# Tuning a nanobody against ribosomal protein uL23

The starting design is a nanobody that rests mainly through its CDR2 and CDR3 loops on uL23, a large ribosomal subunit protein from Heliobacterium modesticaldum. All structures and binding effects here come from computation, not experiment.

Target: MRSPYDVLKKPVITERSMDLAQENKYTFVVEPKANKIEIKHAVEQLFNVKVLDVHTMNVKGKPKRMGKYAGRTADKKKAIVTLKEGDKIEIFEGV

Starting binder: DVQLVESGGGLVQPGGSLRLSCAASGFTFREYAMSWFRQAPGKEREFIGAILWLEGLTYYAVSEKGRFTISRDNSKNTLYLQMNSLRPEDTAVYYCAAGRGYNNLRREESYDYWGQGTLVTVSS

Here is the predicted structure of the unmutated complex.
């Protein structure tokens, strides 16, 4: 089983993800090869919460300049986790 | 053995700046949330802020926004607190703390390890 710190790459903090947080849904960039079970366990372990559901989506990399060369950012996997009513992830509330 | 050792405290005039360091050893630094607390004479220890396993993921007590900046250098196992525009009410013993939980960051009970503290005195 992957380390939770290798599964969860970073929180996604946008206007949309903060709207979702009001519905007890929290968005993370995750390891592309992580499955829903690994994501659930990582969130539960790190934040001491109960995860009811995990939805994943693949996000294609974007074009970028690399000096004289065109390239793309790496593809990302995002996960939206739904928490048990009453559970929260504090970092999203005080940002 | 786990150790957290604060340094950089001292006497500073109002309006001055100090940078505190917390050197960590005996645990996997990058896996711990790190935080700063302070305790003024006659008062309860209060939360200043925390930084999670990722750089830039900081969470501050509302009263400290804008003057204090927390950072970490995982390659040096060191936590920092940059304090600017210091005031006499900032006089306190400053503690660093480490914990593996990333919720309830304001609570002392969330942290497994504590330093002995470094004294900061802001006075004319």

Numbering runs sequentially along each chain, without an antibody scheme. The binder's CDR2 spreads over target residues including P11, F47 and I91. CDR3 hydrogen-bonds around target L46, F47 and E90, while CDR1 reaches target Y5 and D6.

## R100V and Y102L

Q: What happens when R100V and Y102L put aliphatic side chains into CDR3?

A: The mutant ranks worse than the start. Binder Y102 had packed against target Y5, L46 and F47, also hydrogen-bonding to Y5, which binder R100 only grazed. Losing the tyrosine may matter, but the mutant cannot be placed reliably.

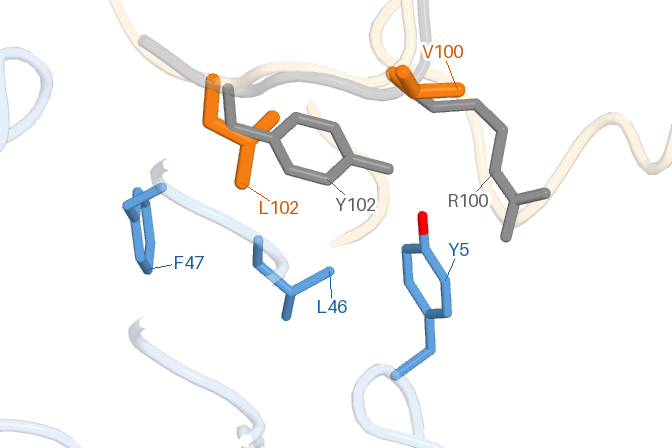
Y102L and R100V near target Y5, L46 and F47, with old side chains gray, new ones orange and target residues blue. Dashes in these pictures mark polar contacts in a single prediction; a bond that most other predictions lack is treated as absent in the text.

## R30N and G101I

Q: How does R30N fare alongside G101I?

A: Computed binding goes up, and both substitutions stay. Binder R30's salt bridge to target D6 disappears, as does binder Y102's hydrogen bond to target Y5. The new I101 brushes target Q45 through N48, contacts too light to explain the gain clearly.

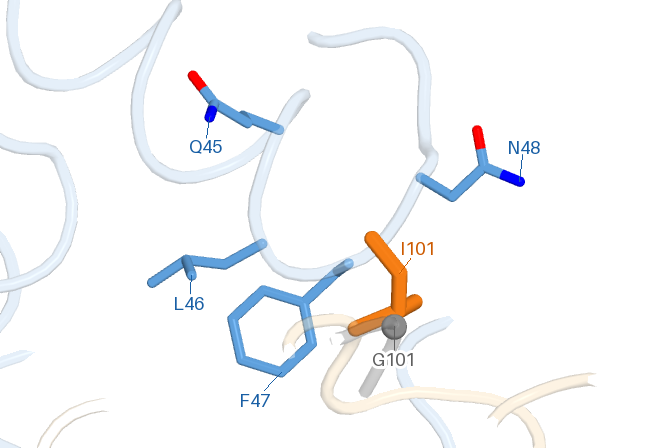
G101I beside target Q45, L46, F47 and N48.

## W53P and Y59R

Q: What if W53P and Y59R replace two CDR2 aromatics?

A: This mutant ranks better, becoming the best design so far. Binder W53 had been lying against target P11 and F47, and binder Y59 against target E90. Neither replacement makes a lasting contact, leaving the gain unexplained, although proline might usefully restrain the loop.

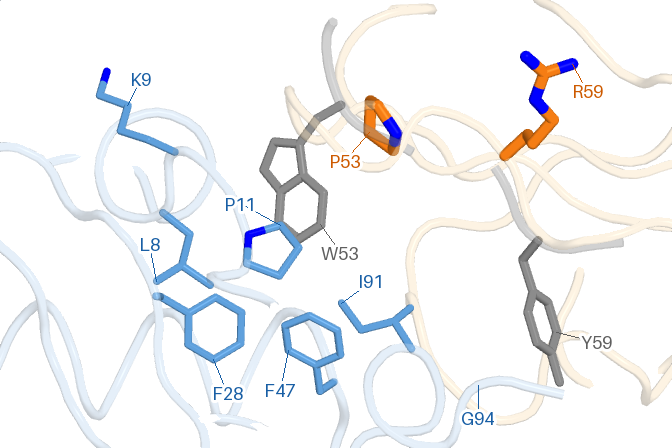
W53P and Y59R with target residues including P11, F47 and I91.

## E55I and I101F

Q: What comes of the hydrophobic pair E55I and I101F?

A: It comes out behind in the prediction. Binder position 55 still meets target K10, but without a complementary charge. Binder F101 settles against target N48, replacing isoleucine's broader, lighter touch. Either change could be responsible.

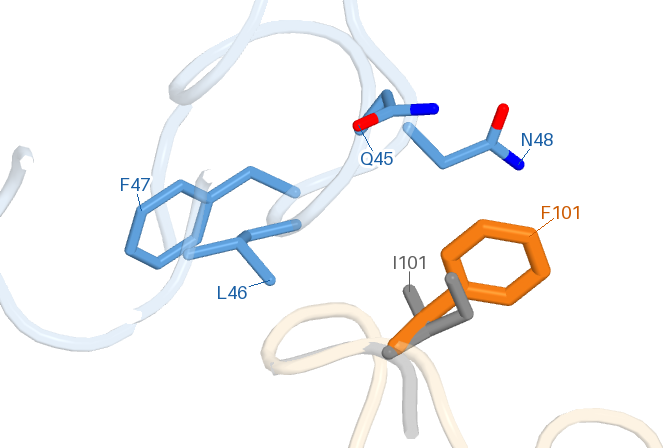
I101F beside target Q45 through N48.

## L52Y and L54T

Q: How does CDR2 respond to L52Y with L54T?

A: The mutant ranks far worse. Binder L52 had covered target I91, and binder L54 target P11. The smaller, polar threonine may suit that proline poorly, but no dependable pose emerges and the two effects cannot be separated.

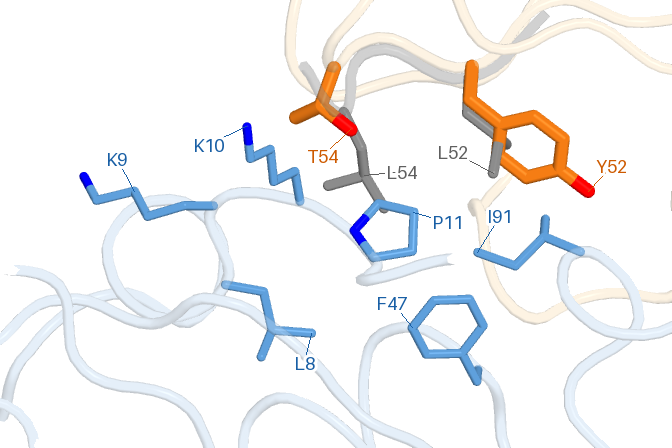
L52Y and L54T overlaid on the earlier pose, near target P11 and I91.

## L54R and N103G

Q: What do L54R and N103G do together?

A: They are predicted to be severely damaging. Binder N103 had hydrogen-bonded to the target backbone at F47, K88 and E90, and glycine lacks the side chain for this. Arginine also replaces a leucine facing nonpolar target P11. Both are plausible costs, though the mutant's placement is uncertain.

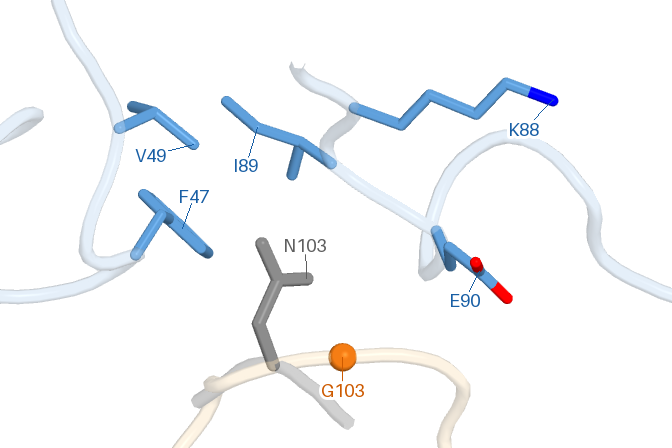
N103G with target F47, K88 and E90.

## L57V and Y102M

Q: Where do L57V and Y102M lead?

A: Computed binding goes down. Binder V57 still touches target P11 and I91, while binder M102 keeps the backbone hydrogen bond to target L46 but stops packing there. Binder L52 also loses target I91. These losses may outweigh contacts gained elsewhere.

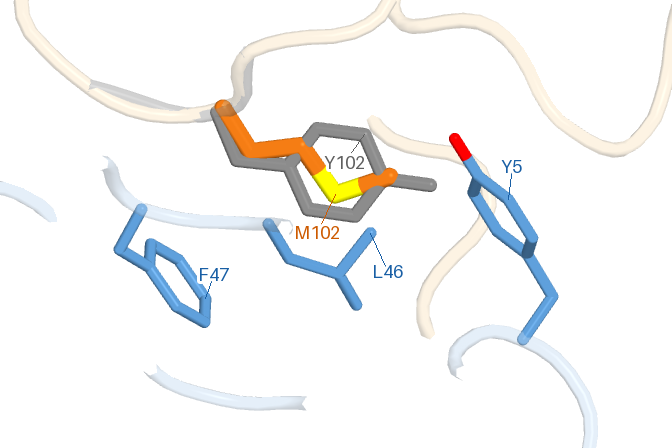
Y102M beside target Y5, L46 and F47.

## R100P and N103Q

Q: What is the effect of R100P plus N103Q?

A: The mutant falls far behind in the prediction, with no trustworthy pose. Binder R100 had only skimmed target Y5 and L46, but proline could distort CDR3. Glutamine's extra carbon may also misalign the amide that binder N103 presented to the target backbone.

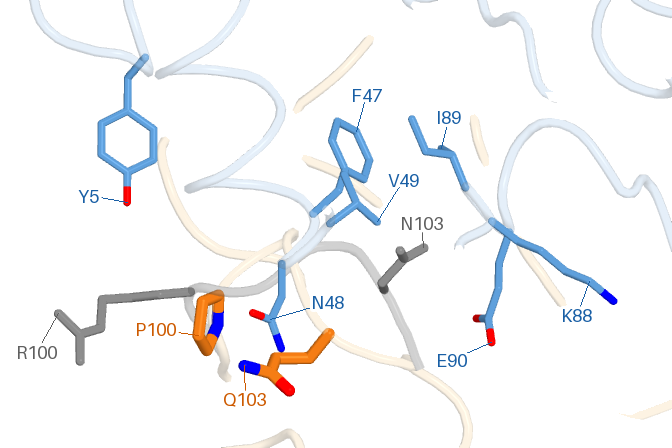
R100P and N103Q overlaid on the earlier pose, near target Y5, F47, K88 and E90.

## Y102G and N104K

Q: How does Y102G combine with N104K?

A: The modelled interface deteriorates. Binder G102 retains the backbone bond to target L46 but no longer covers L46 and F47, a likely cost. Binder K104 leans on target E90 without asparagine's backbone hydrogen bond.

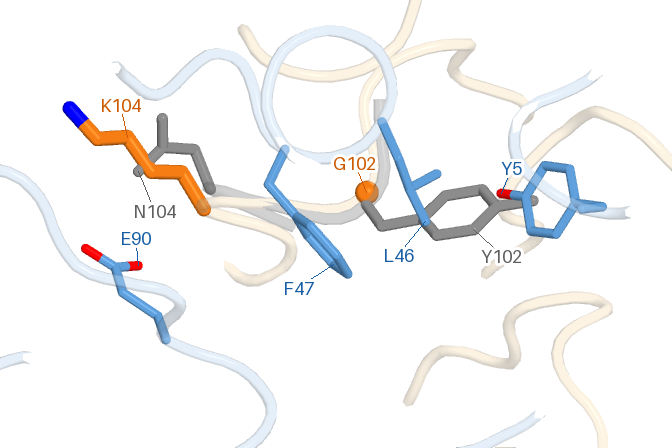
Y102G and N104K with target L46, F47 and E90.

## Y102G and L105I

Q: And when Y102G comes with L105I?

A: Computed binding drops sharply. The ring's packing on target L46 and F47 vanishes again, and binder position 105 trades its backbone hydrogen bond to target E90 for a glancing contact. CDR3 may be loosening at two places.

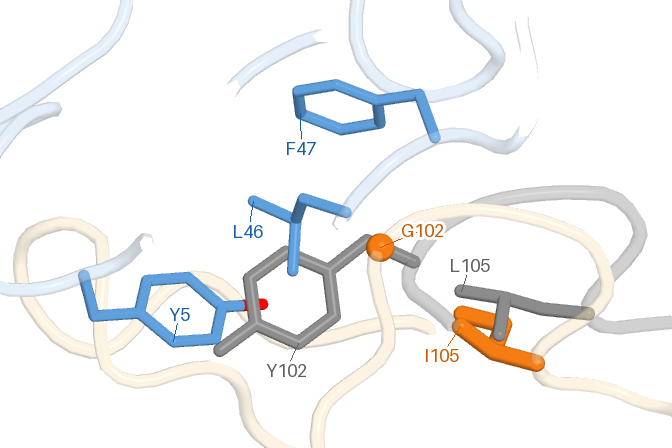
Y102G and L105I with target Y5, L46 and F47.

## P53W and I101G

Q: What if P53W and I101G restore two starting residues?

A: The mutant ranks far worse and has no convincing placement. Binder P53 had no persistent contact and I101 only faint ones, so one or both may contribute by shaping the loops.

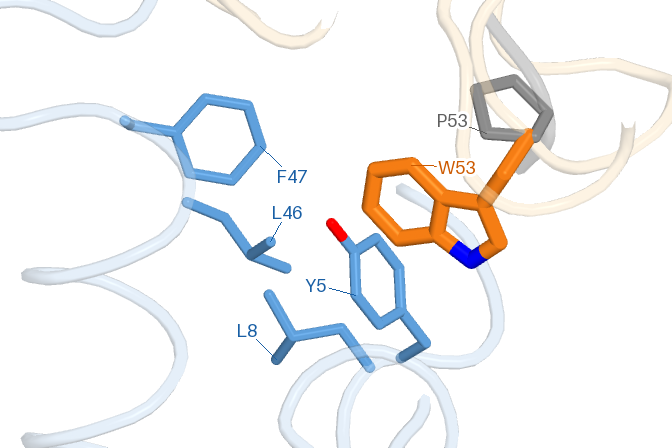
P53W near target Y5, L8, L46 and F47.

## L57D and R100E

Q: How do the acidic substitutions L57D and R100E fare?

A: They are predicted to be very damaging, and the pose is unresolved. Binder L57 had nestled against target P11 and I91, where burying a carboxylate would probably be costly. Reversing binder R100's charge near target Y5 may also contribute.

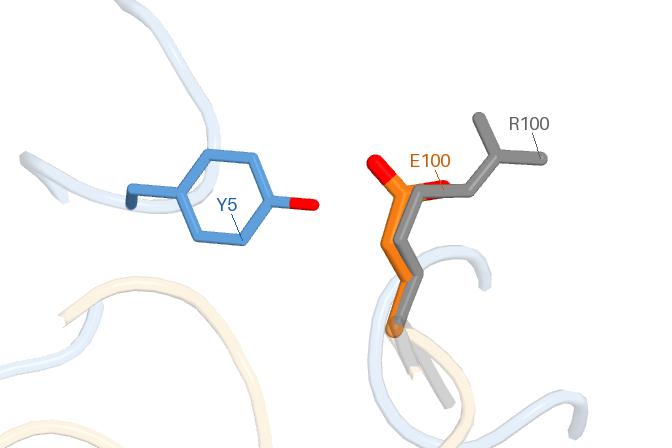
R100E overlaid on the earlier pose, beside target Y5.

## L54V and L57Y

Q: What follows when L54V shrinks one leucine and L57Y enlarges another?

A: The result ranks worse. Binder V54 leaves target P11 and merely grazes target K9 and K10. Binder Y57 keeps target P11 but loses I91. Leucine's shape appears to match this patch more closely.

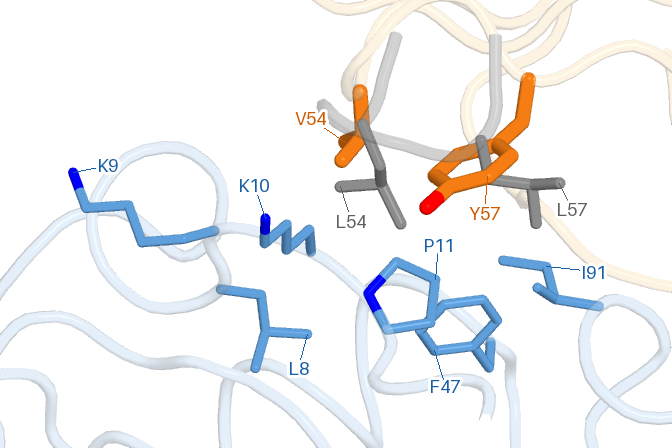
L54V and L57Y with target K9, K10, P11 and I91.

## L52M and N104H

Q: What about L52M with N104H?

A: The pair is predicted to be tolerated, ranking about level, and is not kept. Binder M52 still meets target I91, whose backbone now hydrogen-bonds with binder R59. Binder H104 adds packing and another hydrogen bond to target E90. The extra contacts bring no evident benefit.

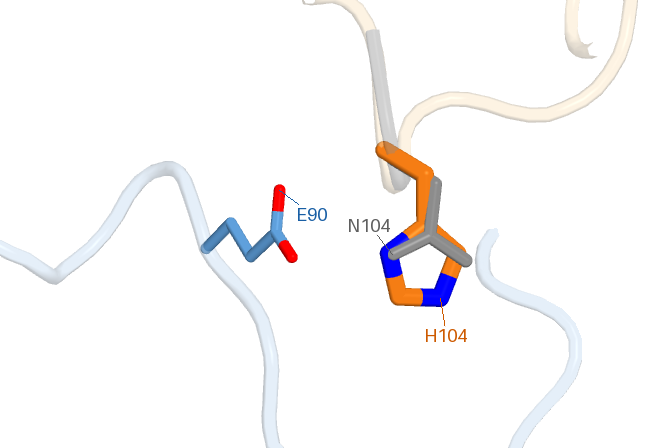
N104H beside target E90.

## I101G and Y102G

Q: What happens when I101G and Y102G place two glycines side by side in CDR3?

A: In the prediction, this mutant comes out far behind the best design so far. Binder I101 had brushed target Q45 through N48, whereas G101 skims only L46. Binder G102 keeps the backbone hydrogen bond to target L46 but loses the ring's packing on L46 and F47. Adjacent glycines probably also make the loop floppier, and new contacts from binder P53 and L54 to target Y5 apparently do not compensate.

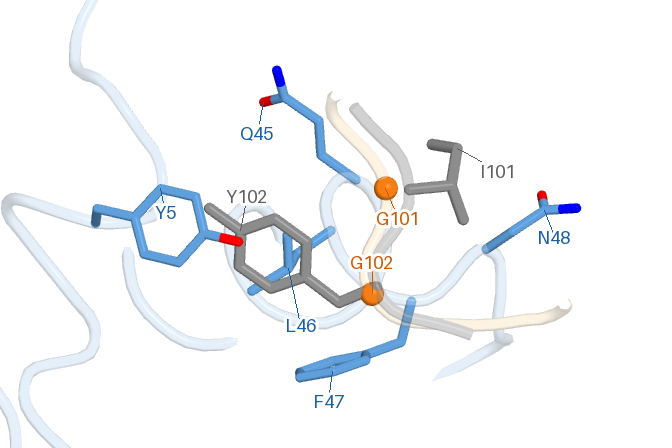
I101G and Y102G with target Y5, Q45, L46, F47 and N48.

## L52Y and N104K

Q: How do L52Y and N104K behave as partners?

A: The modelled interface improves, and both are kept. Binder Y52 rests on target I91, and binder R59 gains a hydrogen bond to that residue's backbone. Binder K104 keeps the backbone bond to target E90 and adds packing, perhaps helped by opposite charges. Each substitution ranked behind with another partner, suggesting that L54T and Y102G, or those particular combinations, were the trouble.

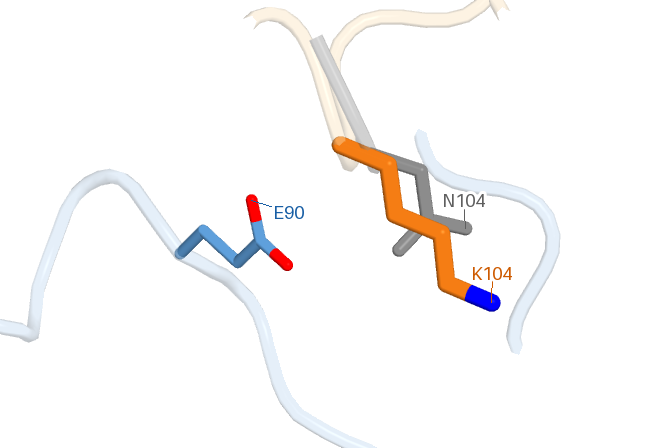
N104K beside target E90.

## What this target wants

The best design overall carries R30N, L52Y, W53P, Y59R, G101I and N104K. It ranks far better than the start, with a confidently predicted interface.

Final binder: DVQLVESGGGLVQPGGSLRLSCAASGFTFNEYAMSWFRQAPGKEREFIGAIYPLEGLTRYAVSEKGRFTISRDNSKNTLYLQMNSLRPEDTAVYYCAAGRIYNKLRREESYDYWGQGTLVTVSS

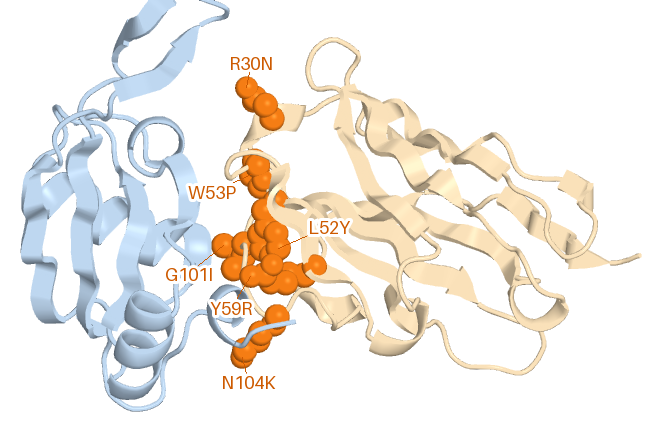
The final complex, with the target pale blue, the binder pale orange and changed side chains as orange spheres.

In the binder's CDR3, the predictions favor an aromatic Y102 covering target L46 and F47, with binder I101 now also against target F47. They favor binder N103's short amide for the target backbone, and binder K104 beside acidic target E90.

In CDR2, they favor leucines at 54 and 57 on target P11, with binder L57 and Y52 covering target I91. Binder E55 supplies a salt bridge to target K10, and binder P53 may help indirectly.

The modelled results argue against removing the binder's ring at 102, resizing 103, or putting charge at 54 or 57. Because every substitution came paired, these individual preferences remain inferences.